Target, precorrin-6A/cobalt-precorrin-6A reductase from Rhodobacterales: MTLLLLAGTGEAKDIARGLADAGVTAIASLAGATRAPKPLALETRIGGFGGADGFRSYLAEAGITAVLDATHPFAHQITDRTAQICAESNLPYIQFLRPTWTPEAGDNWTQIDREEDAAAHFIAGQTVFLGTGRQTLDRFANVADCRIICRQIDPPTGPFPFAGGEFLVGRPPFPVADEVALFKRLGVDWLVVKNAGGERSRTKLVAARDLNIPVLMIRRPPMPDGPKVETVDDALAWAAAL

Starting design, a 74-residue minibinder: GEPMLNRVDMLWKFVEVFDENYNLLRGDSSEEETEDYAAEKLNKFFELVDKYYPDAKEISESQFRDLFNEAIHQ

Folding the sequences together gives this model.
Amino acid sequence: MTLLLLAGTGEAKDIARGLADAGVTAIASLAGATRAPKPLALETRIGGFGGADGFRSYLAEAGITAVLDATHPFAHQITDRTAQICAESNLPYIQFLRPTWTPEAGDNWTQIDREEDAAAHFIAGQTVFLGTGRQTLDRFANVADCRIICRQIDPPTGPFPFAGGEFLVGRPPFPVADEVALFKRLGVDWLVVKNAGGERSRTKLVAARDLNIPVLMIRRPPMPDGPKVETVDDALAWAAAL
Amino acid sequence: GEPMLNRVDMLWKFVEVFDENYNLLRGDSSEEETEDYAAEKLNKFFELVDKYYPDAKEISESQFRDLFNEAIHQ
């Protein structure tokens, strides 16, 4: 038995620790590095799989008998591909899918399905802060007459793709106090984020609450059919039952 | 004092920070290219650890943060 752990979320650390403590033969697939240590005595692999065919080849060559998918909730193409290939190959598969963020007292959230739907919420002259990243930035090109600020943590390689926008290079971590100061300095009228879940990345949402800034919350993509767990303990229980 | 991170701690902290900022990373339109980007940056990060702290068994969280950001900007 060799379990493949797709370790794409912070919770995967506790899953990996539990697998190691239970003596499960597992390979952790993270952005592994030649200089990186073995995480908690688990074997580690580096980089992507080379598409669907590369993934099929890897599963066979490494003798993988089950997959625990802890990839990021917005890596939906990878999740769909993984679930489909496991079904084709009759491999046990489970998705670790941490809970979505849900609004708390004082939050002013509106859910939208996709980035293109955001423009209808804005008024000309407003400042819109994007926590949605570079990969989907072009979908905001239908916004007219607003100041668009797209935060990223790496340097931009080219100009902003449409009029009225600018990149902002941030340096994580982003504690609440820093987010409050930033949103005040920029005069942010709207925050747009993807519902990634997780406590450590909630700080921008807390800052928006504190400043009474409305939030457009982009809904998660549809997940593949199949079993899902929301906690480390349930992921480990699934692995133990294999 | 500041928490100290051994190399296994550094690895998981990198995964955690990458997860927290998954959507803020410039990758491209491909999710697989984002994974290759993450692998590149993790390698860069440990290259910098080995360069600046070659004999250290642990680094501080502030040292981690500085090297993480340096790796991202290379």

The site was made mostly of target loops. Binder helix 1 ran from a patch around target Leu30 and Pro39, past Arg98 and Arg200, to Ile153. Helix 2 lay along target residues 31–37, 48–51 and 75–81, while helix 3 met 153–155 and 171–173. All structures and binding outcomes here are predictions from modeled interfaces, with nothing measured.

## Variant 1: R7Y

The R7Y variant was predicted to be a far worse binder than the current lead, at this point the starting design. Binder Arg7 had rested against target Pro37 and hydrogen-bonded to the Arg35 backbone. The mutant settled into a different pose, with Tyr7 beside target Phe55, Ile78 and Arg81. Losing the arginine's hydrogen bond may have loosened the original arrangement, or the ring may have favored another patch.

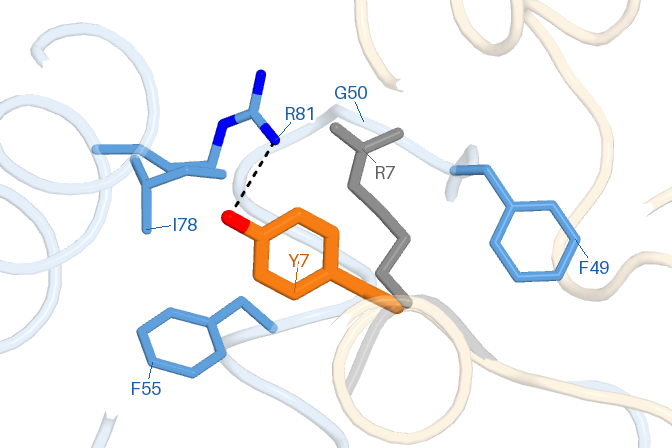
R7Y with the old binder laid onto the new pose, showing the old side chain in gray, the new one in orange, and target residues including Phe55, Ile78 and Arg81 in blue. Only one of the repeated predictions is pictured each time, with dashes for its possible hydrogen bonds; the discussion ignores those that don't recur across predictions.

## Variant 2: E31M

E31M was expected to leave the binder about as potent as the current lead, and was not kept. On helix 2, Glu31 had hydrogen-bonded to the backbone of target His76, Gln77 and Ile78, a natural role for a carboxylate at the start of a helix. Methionine retained only a contact with Ile78. Those bonds looked important, and the contacts did not explain why they were dispensable.

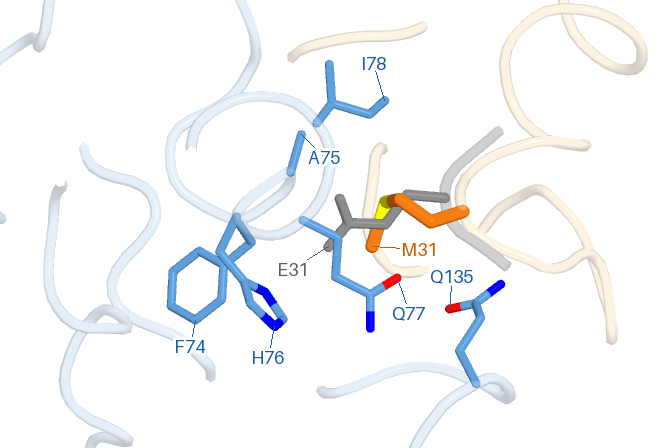
E31M beside target Ala75, His76, Gln77 and Ile78.

## Variant 3: N69Q

The N69Q variant's computed affinity seemed about the same as the current lead's, so Asn69 stayed. Both amides lay against target Arg171 from helix 3, and the extra methylene apparently made little difference.

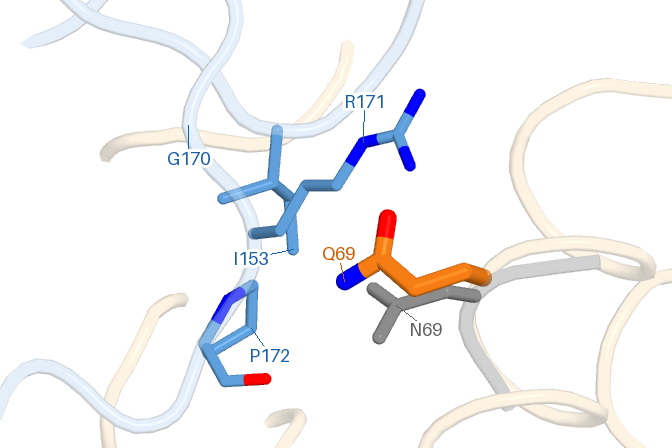
N69Q near target Arg171 and Pro172.

## Variant 4: L24N

Following L24N, predicted binding was enhanced, and this variant became the current lead. Late in helix 1, Leu24 had touched target Gly131, Gln152, Ile153 and Phe174. Asparagine gave up that packing but preserved the main-chain hydrogen bond to Ile153.

Next door, binder Leu25 gained a main-chain bond to target Arg134, and binder Asn23 reached target Thr132, although binder Ser29 and Asn43 lost hydrogen bonds. A smaller, polar residue may have let the helix end settle better against the target loop.

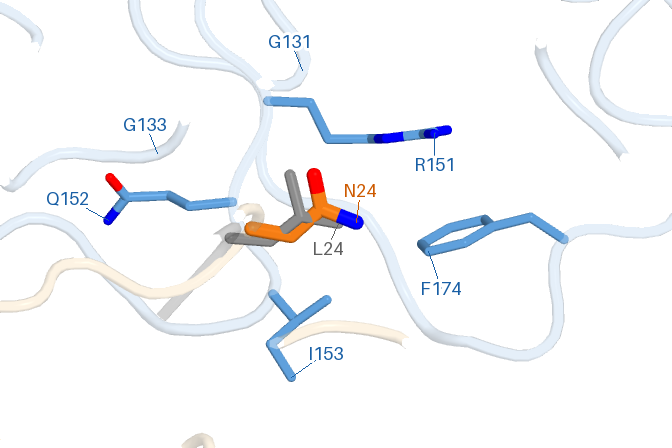
L24N among target Gly131, Gln152, Ile153 and Phe174.

## Variant 5: W12E

Built from the new lead, W12E was modeled as by far the weaker binder. Trp12 on helix 1 had nestled among target Ala7, Ala12, Lys13, Ala16, Leu30 and Pro39. With glutamate there, the binder could not be placed reliably. This largely nonpolar pocket suits a broad ring and probably offered little compensation for burying a charge.

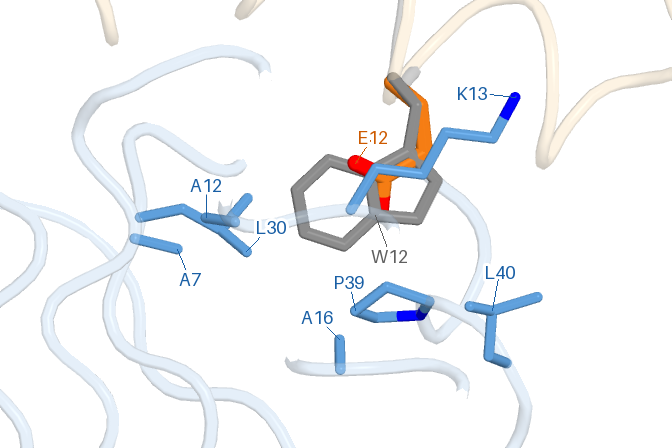
W12E laid onto the earlier pose, with target Ala12, Lys13, Leu30 and Pro39.

## Variant 6: N43W

Modeling N43W suggested much poorer binding. Asn43 on helix 2 had touched only target Ala33, whereas tryptophan also reached Thr34 and Arg35. Meanwhile, binder Leu25 lost its bond to target Arg134, and binder Glu32 let go of target Gly50. The bulky ring may have gained local contact at the expense of the overall fit.

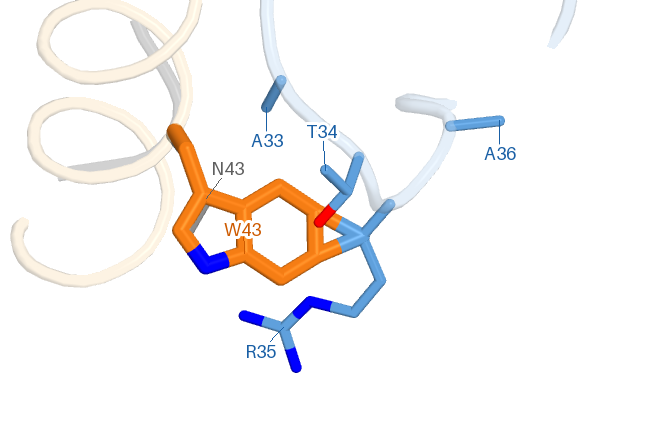
N43W against target Ala33, Thr34 and Arg35.

## Variant 7: N23D

The N23D variant was predicted to be about as good a binder as the current lead, and was not carried forward. Asn23 on helix 1 had contacted target Thr132 and Lys194 and shared a main-chain bond with Gly133. Aspartate formed a salt bridge with Lys194 but lost the Thr132 and Gly133 interactions, plausibly an even trade.

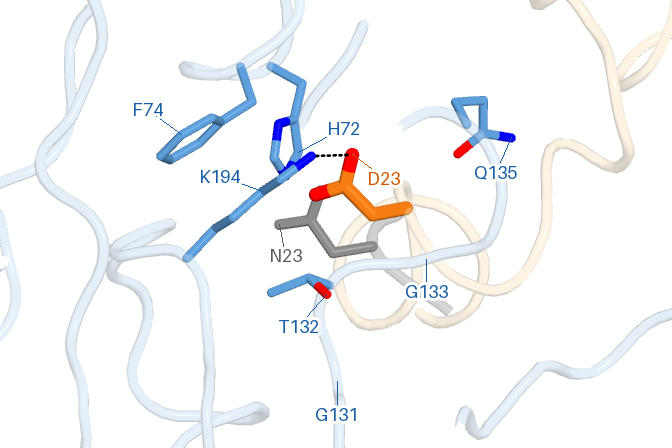
N23D near target Thr132, Gly133 and Lys194.

## Variant 8: D19P

D19P was expected to render the binder far less potent than the current lead. Binder Asp19 had touched target Thr9, hydrogen-bonded to the Gly10 backbone and paired with Arg98, despite the like charge of nearby Glu11. The mutant had no dependable pose. Proline removes the carboxylate and also lacks the backbone NH that helix 1 would need, so either effect could have been responsible.

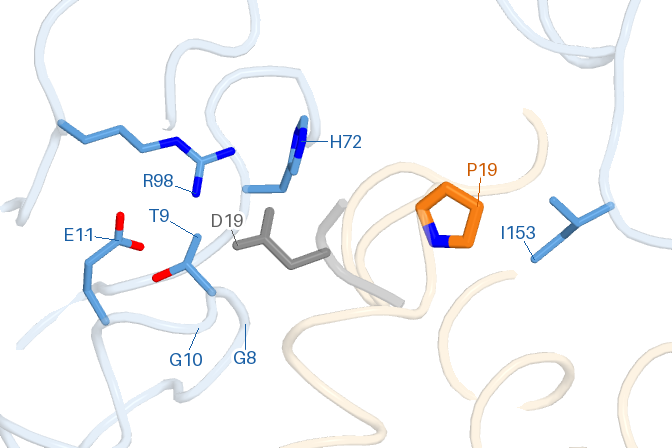
D19P laid onto the earlier pose, with target Thr9, Gly10, Glu11 and Arg98.

## Variant 9: E47D

The modeled affinity of E47D appeared level with that of the current lead, which stayed in place. Glu47 on helix 2 had leaned on target Arg35, while the shorter aspartate made no lasting contact. Elsewhere, binder Asp28 gained a salt bridge to target Arg134 and binder Glu32 lost hydrogen bonds. Position 47 was probably peripheral.

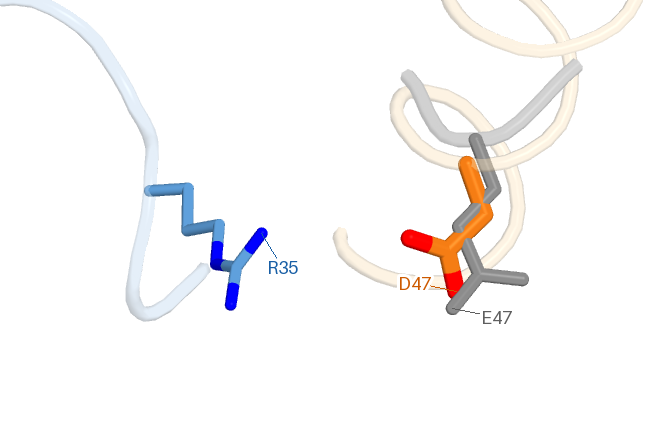
E47D and target Arg35.

## Variant 10: H73W

Following H73W, computed binding was essentially unaltered, so His73 stayed. At the end of helix 3, the histidine had bonded to the target Ile153 backbone and touched Pro155 and Arg171. Tryptophan lay against Pro155 and Val169 without that bond. The added nonpolar contact may have offset the loss.

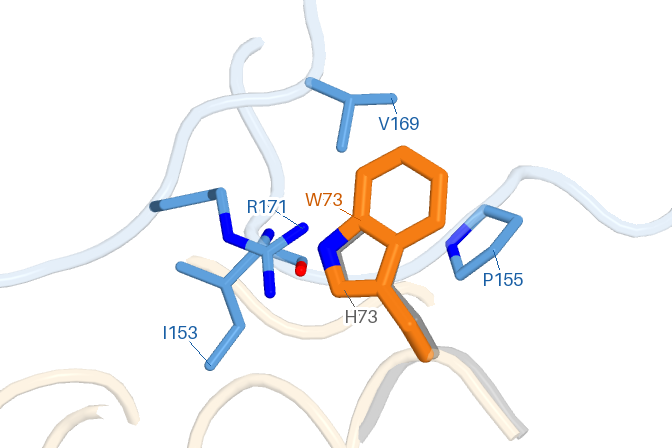
H73W near target Ile153, Pro155, Val169 and Arg171.

## Variant 11: W12D

Made from the current lead, W12D was predicted to be much the weaker binder. As with glutamate, no convincing complex emerged once binder Trp12 was gone from the pocket by target Leu30 and Pro39. Both acids removed the ring and added a charge, so the two costs could not be separated.

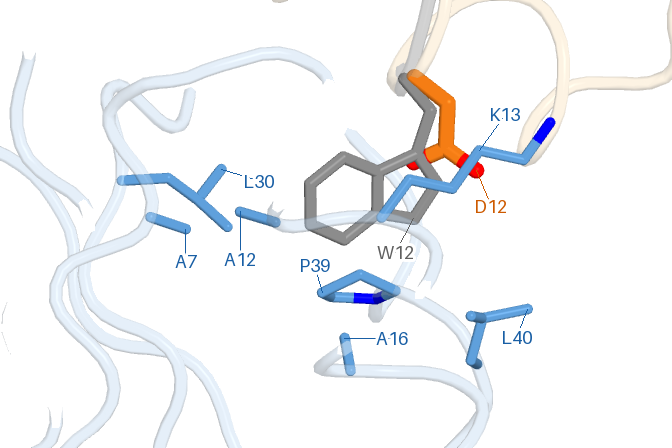
W12D laid onto the earlier pose, with target Ala12, Ala16, Leu30 and Pro39.

## Variant 12: N23Y

The calculation for N23Y suggested poorer binding. Binder Tyr23 kept contact with target Thr132 and Lys194, lost the Gly133 bond, and spread onto His72 and Phe74. Its neighbor, binder Tyr22, came away from target Phe74 and Ala75. Aspartate had lost the same bond at no net cost, so the ring may have crowded the site while offering no compensating salt bridge.

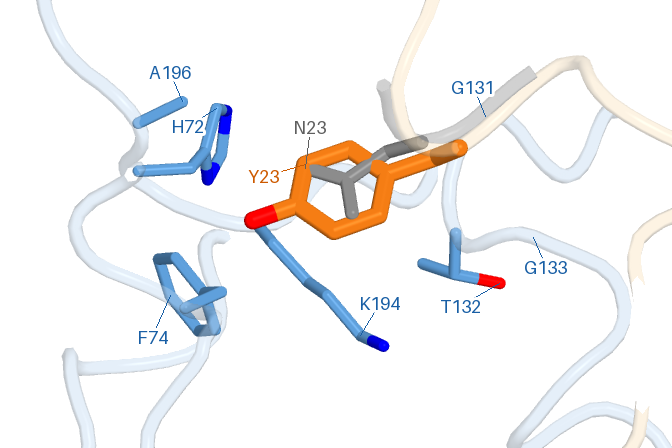
N23Y among target His72, Phe74, Thr132 and Lys194.

## Variant 13: N21F

N21F was modeled as a far worse binder than the current lead. Asn21 on helix 1 had sat against target Ile153 and Pro172, and phenylalanine added Phe174. However, binder Glu20 lost its salt bridge to target Arg200, and binder Tyr22 and Asn23 also lost contacts. Accommodating the ring probably disturbed this turn of the helix.

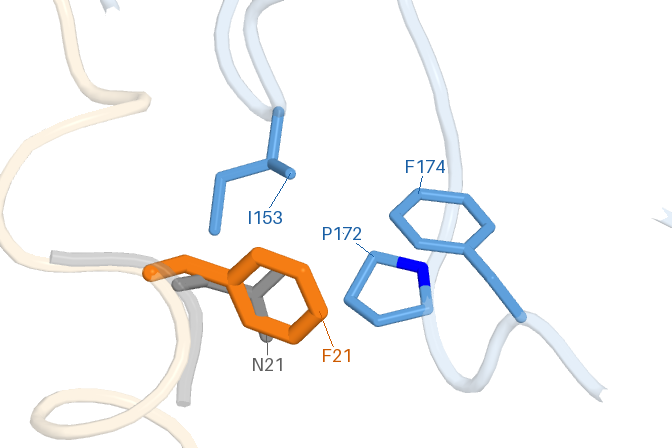
N21F beside target Ile153, Pro172 and Phe174.

## Variant 14: L25N

L25N was predicted to make the binder far less potent than the current lead. Near the end of helix 1, Leu25 had covered target Ile153 while its main chain bonded to Arg134. The mutant found no well-defined binding mode. The same substitution had helped at position 24, but here the nonpolar side chain seemed to be needed.

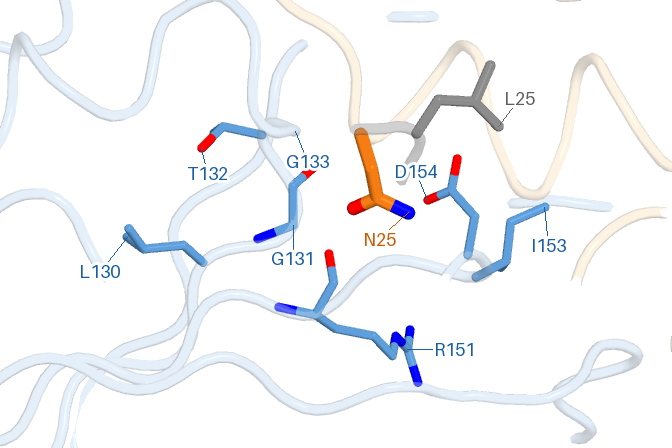
L25N laid onto the earlier pose, with target Gly131, Gly133 and Ile153.

## Variant 15: H73M

The H73M variant's predicted affinity seemed to match the current lead's, and it was not kept. Like tryptophan, binder Met73 touched target Pro155 and Val169 and gave up the histidine's bond to Ile153. This helix end appeared to accept quite different side chains.

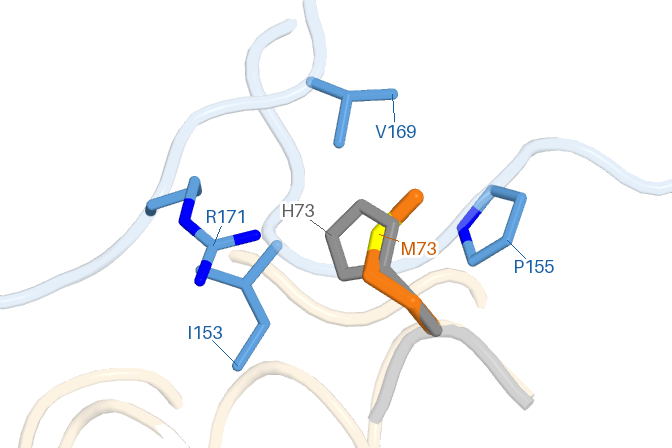
H73M near target Ile153, Pro155, Val169 and Arg171.

## Variant 16: N21Y

Following N21Y, modeled binding was sharply reduced. Binder Asn21 had fitted against target Ile153 and Pro172, but the tyrosine variant could not be positioned with any certainty. Together with N21F, this suggested too little room for an aromatic ring.

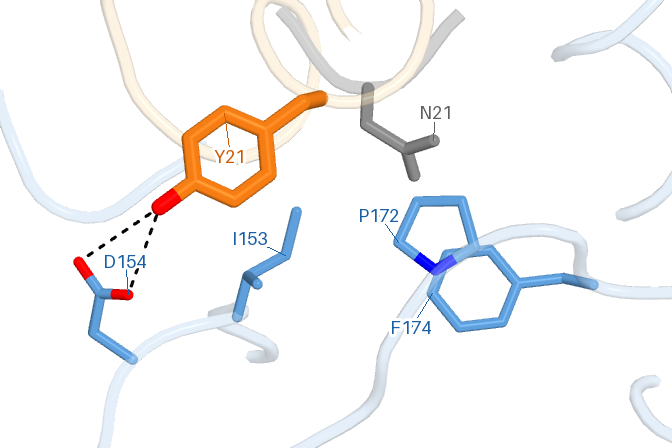
N21Y with target Ile153, Pro172 and Phe174.

## Variant 17: R65Y

Built on the L24N lead, R65Y was predicted to be the stronger binder and replaced it. Arg65 on helix 3 had touched target Pro173 without forming a salt bridge. Tyrosine covered both Pro172 and Pro173, and the favorable stacking of aromatic rings on proline may explain the gain. Binder Glu47 also picked up a salt bridge with target Arg35.

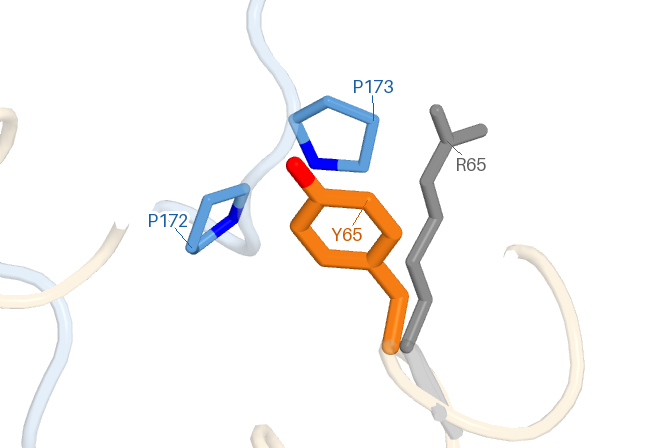
R65Y beside target Pro172 and Pro173.

## Variant 18: S29K

Modeling S29K on the L24N+R65Y lead suggested better binding, and the mutation was kept. Ser29, in the loop between helices 1 and 2, had no persistent target contact in that lead. Lysine formed a salt bridge with target Asp154, which lost its hydrogen bond to binder Tyr37. The new charge pair presumably outweighed that loss.

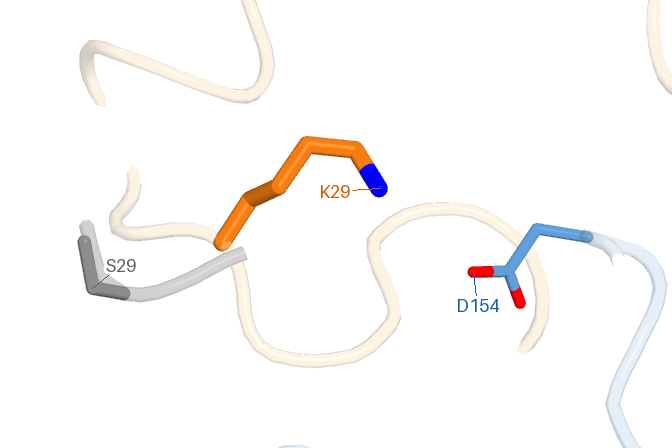
S29K and target Asp154.

## What this target wants

The best design overall was L24N+S29K+R65Y, which had a confidently modeled interface and was predicted to bind far better than the start.

Its sequence: GEPMLNRVDMLWKFVEVFDENYNNLRGDKSEEETEDYAAEKLNKFFELVDKYYPDAKEISESQFYDLFNEAIHQ

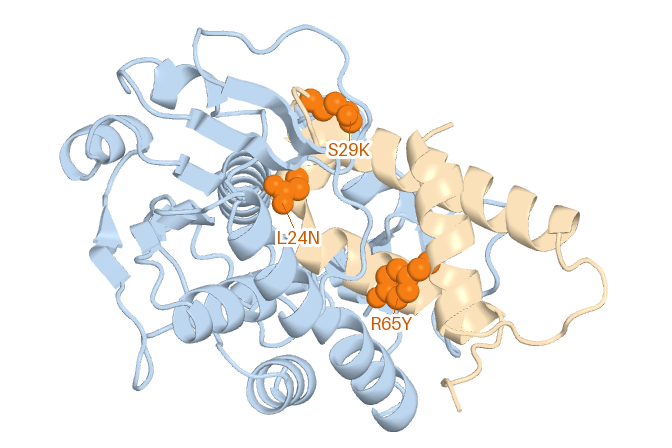
The whole final complex, with the target in pale blue, the binder in pale orange, and the L24N, S29K and R65Y side chains as orange spheres.

The predictions favored an interface carried largely by binder helix 1. That meant a large aromatic at 12 for the target's Leu30/Pro39 pocket, arginine at 7 for the target Arg35 backbone, aspartate at 19 facing target Arg98, and nonpolar leucine at 25 on target Ile153. Compact asparagines were preferred at binder positions 21, 24 and 43. Around that core, the models favored tyrosine at 65 over target Pro172 and Pro173, and lysine at 29 within reach of target Asp154.

Binder positions 31, 47, 69 and 73 tolerated the substitutions tried, and 23 accepted aspartate. The predictions argued against acids at 12, proline at 19, asparagine at 25, and aromatic rings at 7, 21, 23 or 43, even where the larger side chain touched more of the target.